# Fitting a nanobody to a TLDc domain

An arginine sits on a strand of the target, a TLDc domain-containing protein from Pentapetalae, offering a binder both a positive charge and a long side chain to lean on. Nearby lie a hydrophobic helical patch and loops bearing charged residues.

Target sequence: MPKLTDESLFLYAELYGFLQLALPNIVKGCEWGSTVKHGISLRTLIRKSGDLPGPCLLITGDMQGAIFGGLFESPLAPTAKQKYQGTNQTFVFTTIDGGPRLFRPKGANRYFYLCLNDLLAFGGGGNFALRLDGDLLNFNFVARRLSGTSGPCDTFENQCLAHNQEFELKNVELWGFTHSSQYTN

Starting nanobody (VHH): QVQLVETGGGLVQAGGSLRLSCAASGSISRIETMGWFRQAPGKEREFVATIFWREDYTYYADSVKGRFTISRDNGKNMVYLQMHSLKPEDTAIYYCAASEELTLGYSRGFDYWGQGTQVTVSS

Folding the sequences together gives this model.
Amino acid sequence: MPKLTDESLFLYAELYGFLQLALPNIVKGCEWGSTVKHGISLRTLIRKSGDLPGPCLLITGDMQGAIFGGLFESPLAPTAKQKYQGTNQTFVFTTIDGGPRLFRPKGANRYFYLCLNDLLAFGGGGNFALRLDGDLLNFNFVARRLSGTSGPCDTFENQCLAHNQEFELKNVELWGFTHSSQYTN
Amino acid sequence: QVQLVETGGGLVQAGGSLRLSCAASGSISRIETMGWFRQAPGKEREFVATIFWREDYTYYADSVKGRFTISRDNGKNMVYLQMHSLKPEDTAIYYCAASEELTLGYSRGFDYWGQGTQVTVSS
Repeated sequence: MPKLTDESLFLYAELYGFLQLALPNIVKGCEWGSTVKHGISLRTLIRKSGDLPGPCLLITGDMQGAIFGGLFESPLAPTAKQKYQGTNQTFVFTTIDGGPRLFRPKGANRYFYLCLNDLLAFGGGGNFALRLDGDLLNFNFVARRLSGTSGPCDTFENQCLAHNQEFELKNVELWGFTHSSQYTN
Repeated sequence: QVQLVETGGGLVQAGGSLRLSCAASGSISRIETMGWFRQAPGKEREFVATIFWREDYTYYADSVKGRFTISRDNGKNMVYLQMHSLKPEDTAIYYCAASEELTLGYSRGFDYWGQGTQVTVSS
């Protein structure tokens, strides 16, 4: 049974179990908690990551029903220059082909993830495996969704994670991990 | 570039047992997931079992859970399917499959396939 403190639009039991096995050992078996509820700007996503120190799982989806995302280390620290962060524990995943498939770094480079004020991306060497762009254009006062791109990259040797290389995101969820609700630090 | 060869199929009476083997060769250093699928005449290929190559994790279709066991021997590059309490509906061609990624029981998540071995369960 999933140990979630919050409802998820994306996590179903099989996907939860699959992703839990890929998590770093230090957070395996932990309760999952989220600080992101609905449509969100990239700036707010980065800020909310500060509530979830340690390994943090990004889960999102396109409008056609693919669920995808990646693992990074919180809090996100935007850099002034394109400076890659992360370790070999970084991964990306997708469900686009009817079930979960997860891509670990293959050793071609160390381009795990990149965080700028207006960009969060995984991978490099070709495309980004997953890129979330900031909402720089505030044309609509109602329910503006983040946009993103995905394509094959050398880091993960992944396929496109979404139905199209460019897509609108359905929702964005950030999941952190706690050992017990009794611990306060 | 990865070759998979299944063995161990045959004819068995209902209630009996068989052990299937899958030998992997070629560029196998990047394999992360192995699995078994089966296809009965006139039906689509269906998932049977998955095992992660470097993690202690197995996953089974509901129809075989408790009766079948997937296992591996990394030193011999072998994956096995031990089948017990066989039923006529288990009759199928059994395929070994492999992926360079962690994946579960979805055929499109697997990159390499064997030629299959026939299992026939008589009543």

The structures and binding effects described here are computed predictions, not experimental findings. Numbering is sequential along each chain and follows no antibody scheme. Each mutant is built on and compared with the template, the best design so far, which changes only where noted.

## The strand and its flanking loops

What happens with E100S and L102I in the binder's CDR3 loop? The pair is predicted to be harmful. Binder Glu100 sits near the like-charged target Glu157, while binder Leu102 touches target Phe18 and pairs backbones with target Leu102. The mutant cannot be placed reliably, so the cause is unclear.

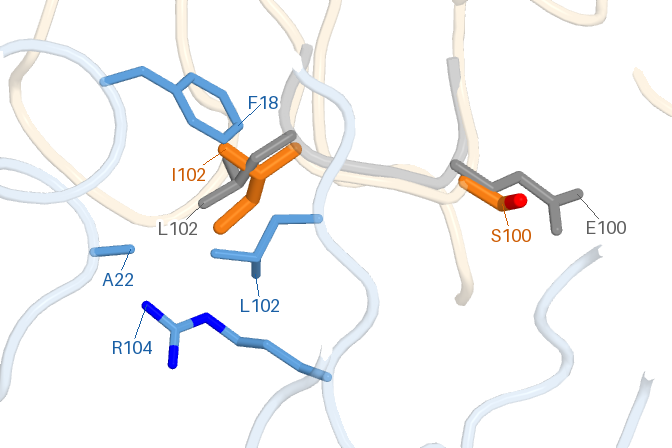
L102I and E100S near target Phe18, Ala22, Leu102 and Arg104, with old side chains gray, new ones orange and target residues blue. In every panel, a dashed line is a polar contact in that particular model; the text counts only contacts that most of the models share.

How do T103M and G109I fare? They are predicted to be tolerated, with no real gain, so the template stays. Binder Met103 still leans on target Arg101 but lacks threonine's hydrogen bond to the target Pro100 backbone. Binder Ile109 may compensate by touching target Asp97 and bonding through its backbone to Arg101.

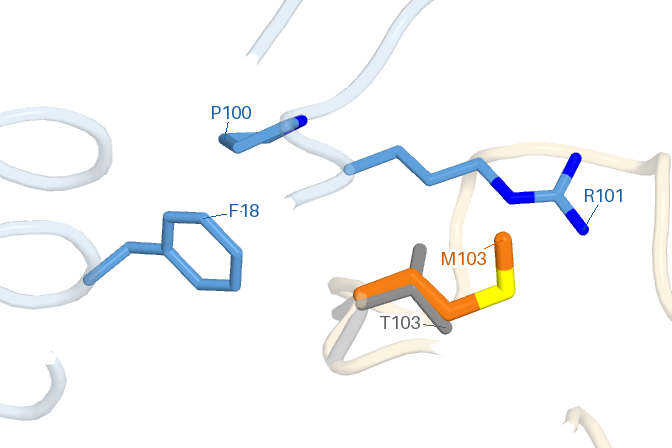
T103M beside target Phe18, Pro100 and Arg101.

What about R30H in CDR1 with Y59N in CDR2? This mutant is predicted to be damaging. Binder Arg30 forms a salt bridge with target Glu157, whereas binder Tyr59 only grazes target Glu14. A mostly neutral histidine may give up that bridge, but no dependable pose confirms this.

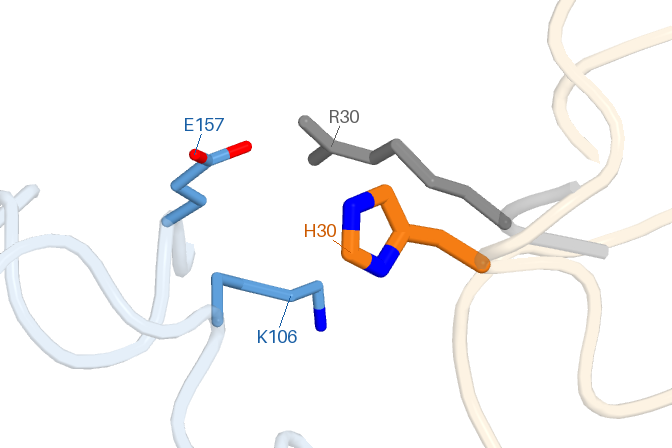
R30H beside target Lys106 and Glu157.

What does L102P do alone? The swap is predicted to be harmful, and the binder's placement becomes uncertain. Proline has no amide hydrogen and restricts the chain, which could upset the backbone pairing with target Leu102.

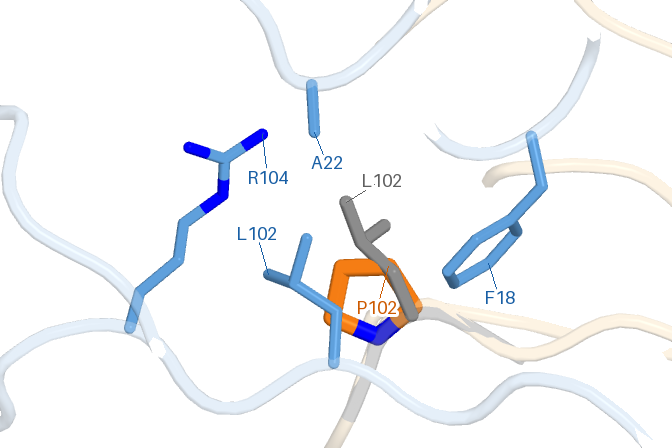
L102P near target Phe18, Ala22, Leu102 and Arg104.

How do E55I, T103V and R108K behave together? They are predicted to be advantageous and enter the template. Binder position 55 trades salt bridges with target Lys28 and Arg104 for hydrophobic contact with Leu21. Binder Val103 stays against target Arg101 without threonine's hydrogen bond, and binder Lys108 against target Asp97 without the salt bridge. Those polar links seem dispensable, though no single swap can be credited.

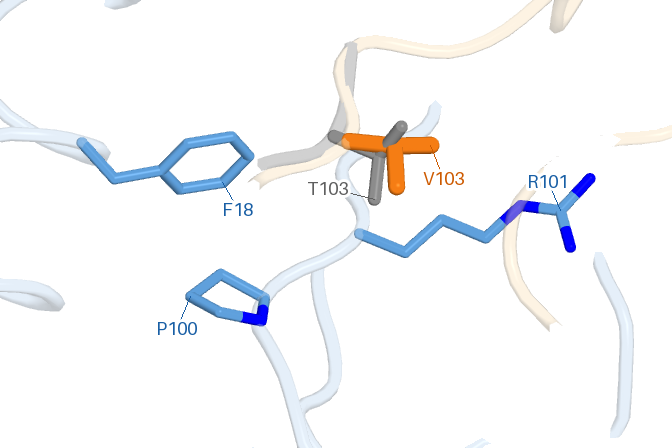
T103V beside target Phe18, Pro100 and Arg101.

## Around the target's Asp97 and Arg101

What follows from G109P? It is predicted to be severely damaging. Binder Gly109 only brushes target Arg101, and the mutant has no trustworthy pose. Proline may deny CDR3 a backbone shape it needs.

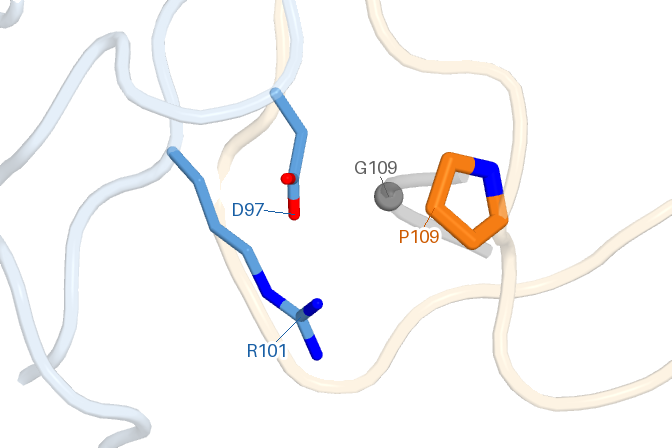
G109P, laid onto the template's pose, near target Asp97 and Arg101.

And K108P, one position earlier? This swap is predicted to be harmful. Both lysine and proline rest against target Asp97, so the contacts do not explain the result. Lost charge or a stiffer loop might.

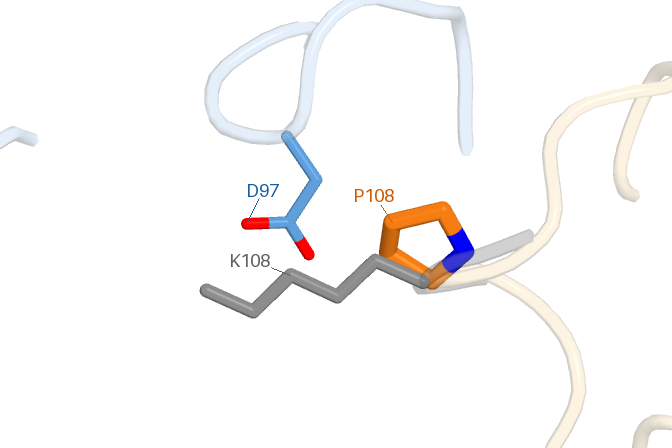
K108P beside target Asp97.

Where does E101H lead? It is predicted to be helpful, and the template adopts it. Binder Glu101 forms salt bridges with target Arg101 and Lys106. Histidine gives these up, stays against target Arg101 and Phe103, and reaches target Glu157, hydrogen bonding to its backbone. Removing a negative charge near that acidic residue may also help.

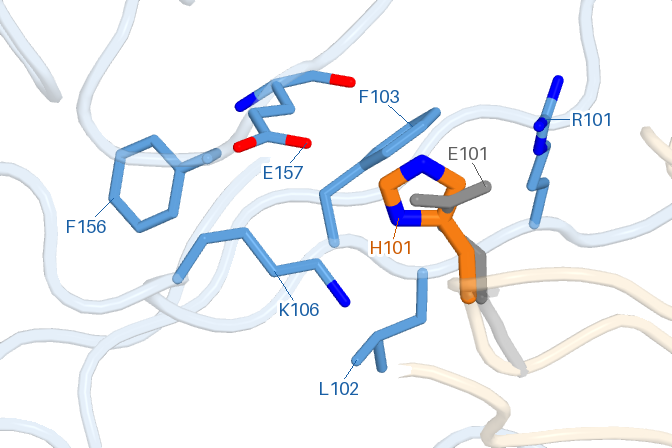
E101H among target Arg101, Phe103, Lys106 and Glu157.

What comes of R30K, Y106E and D111W? The trio is predicted to be damaging. Binder positions 30 and 111 lose their salt bridges to target Glu157 and Arg101, respectively. Of tyrosine's partners, target Asp97, Gly99 and Arg101, binder Glu106 keeps only the like-charged Asp97. Any of these changes could contribute.

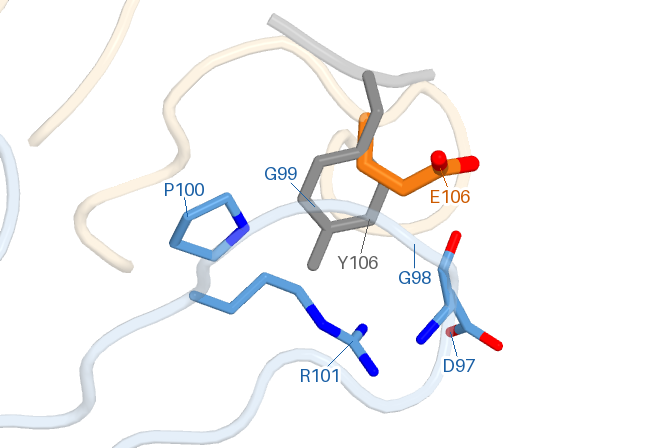
Y106E beside the target stretch from Asp97 to Arg101.

## Between the helical patch and the strand

What is the effect of I55W with G109M? The combination is predicted to be very harmful. Binder Trp55, like isoleucine, hardly reaches target Leu21, while binder Met109 presses against target Asp97, Gly99 and Arg101. Elsewhere, binder Leu104 loses its backbone bond to target Pro100, and binder Tyr59 its hydrogen bond to target Glu14. Added bulk at either position may shift the interface.

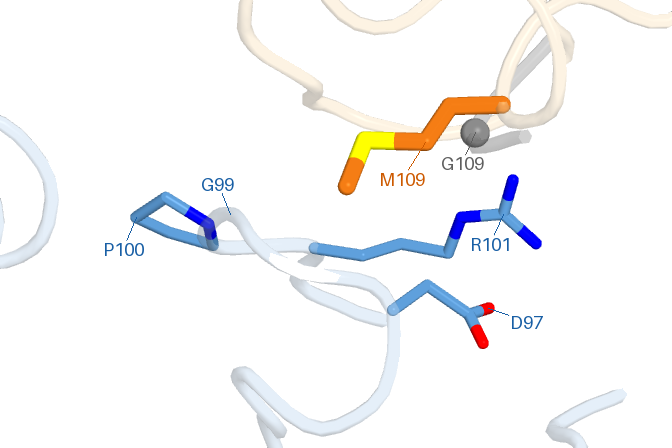
G109M near target Asp97, Gly99, Pro100 and Arg101.

How about F52L, S99D and G109Q? These swaps are predicted to be damaging. Binder Asp99 gains a salt bridge with target Arg101, and binder Gln109 bonds to the backbone of target Gly99 and Pro100. However, binder Leu52 loses phenylalanine's close fit against target Phe18 and Leu21, and the hydrogen bonds from binder Tyr59 and Leu104 again disappear. The losses apparently outweigh the gains.

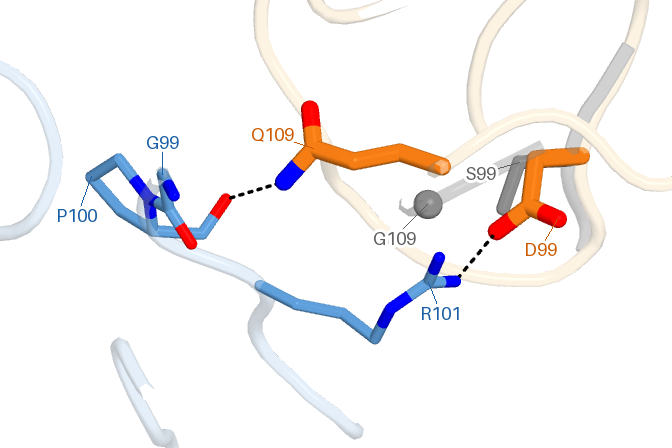
G109Q and S99D beside target Gly99, Pro100 and Arg101.

What do I55F and L102M bring? The pair is predicted to be advantageous and is carried forward. Binder Phe55 settles against target Leu21, which isoleucine only skims in the template. Binder Met102 keeps the contact with target Phe18 and the backbone pairing, and also reaches target Ala22. Fuller coverage of the hydrophobic patch is a plausible reason.

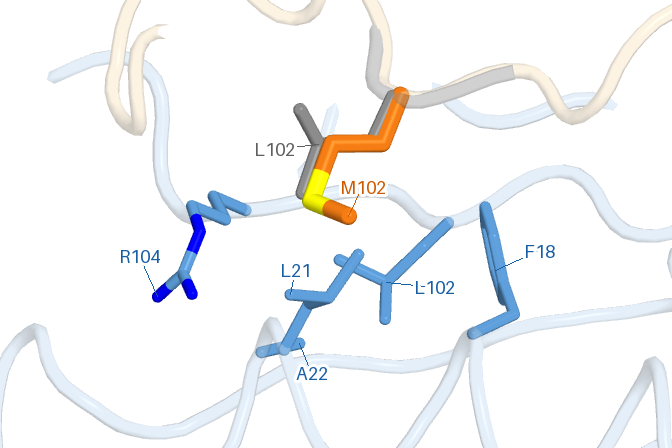
L102M among target Phe18, Leu21, Ala22 and Leu102.

How does the template take S99Y? The swap is predicted to be harmful. Unlike serine, binder Tyr99 lies against target Arg101 and hydrogen bonds to it. But binder His101 loses its contact with that arginine and binder Asp111 its salt bridge, suggesting that tyrosine displaces its neighbours.

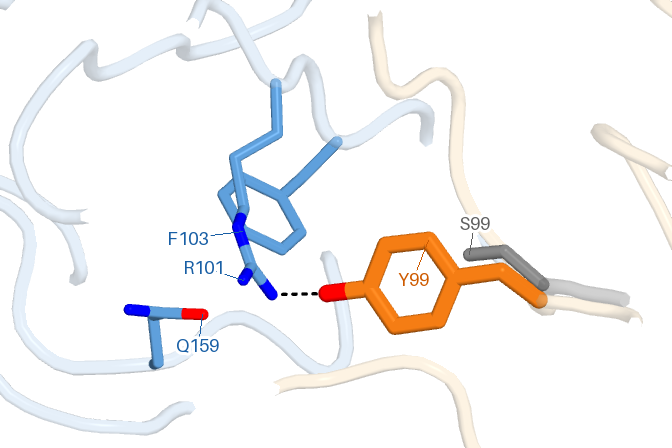
S99Y near target Arg101, Phe103 and Gln159.

## Around the target's Glu14 and Gly99

What happens when G105H accompanies Y106P? Together they are predicted to be helpful, and both join the template. Where glycine has no lasting contact, binder His105 hydrogen bonds to target Glu14 and touches Gly99. Binder Pro106 lacks tyrosine's hydrogen bond but lies against target Asp97, Gly99 and Arg101. Binder His101 and Asp111 let go of Arg101 here too, so those losses alone need not be decisive.

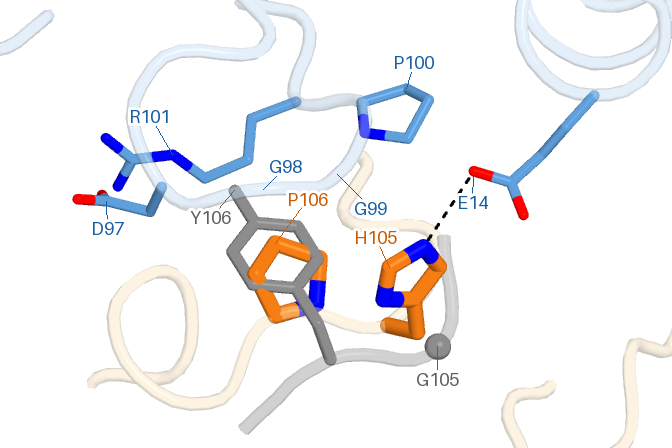
Y106P and G105H near target Glu14, Asp97, Gly99 and Arg101.

What do R54Q and L104F change? This mutant is predicted to be damaging. Binder Gln54 removes a positive charge near target Arg104, and binder Phe104 adds target Leu21 to leucine's contacts. Yet binder Phe52 loses its hold on target Phe18, perhaps because the new ring competes for the same patch.

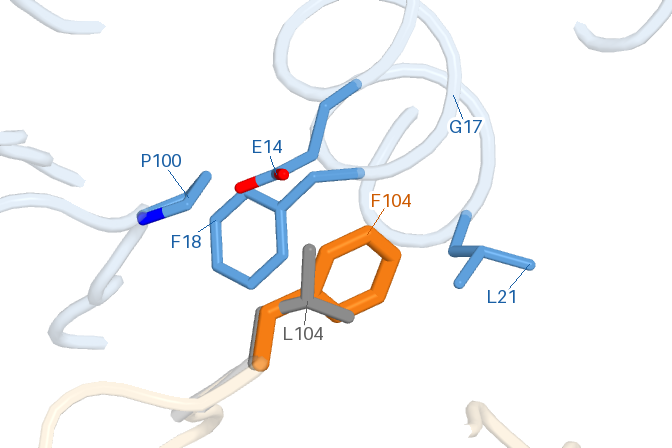
L104F among target Glu14, Phe18, Leu21 and Pro100.

## The interface as a whole

The best design carries E55F, E101H, L102M, T103V, G105H, Y106P and R108K, which together are predicted to be highly advantageous over the start, with a confidently modelled interface.

Its sequence: QVQLVETGGGLVQAGGSLRLSCAASGSISRIETMGWFRQAPGKEREFVATIFWRFDYTYYADSVKGRFTISRDNGKNMVYLQMHSLKPEDTAIYYCAASEHMVLHPSKGFDYWGQGTQVTVSS

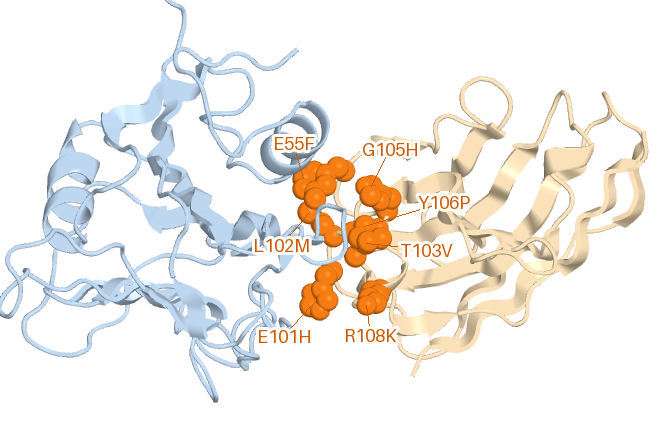
The whole complex, with the target pale blue, the binder pale orange and side chains that differ from the start as orange spheres.

The predictions favor hydrophobic cover for target Phe18, Leu21 and Ala22: aromatic rings at binder positions 52, 55 and 57, methionine at 102 and leucine at 104. The latter two also pair backbones with target Leu102 and Pro100. Around this core, they favor binder Arg30 and His101 facing target Glu157, and binder Tyr59 and His105 hydrogen bonding to target Glu14. The binder's compact Val103 and Pro106, along with Lys108, line the target stretch from Asp97 to Arg101.

The clearest choices to avoid in the binder are proline at 102, 108 or 109 and tyrosine at 99, each predicted to be harmful alone. Shrinking Phe52 or enlarging Leu104 also looks unfavorable, though neither swap is tested in isolation. Throughout, the predictions suggest weighing each new contact against the ones it displaces.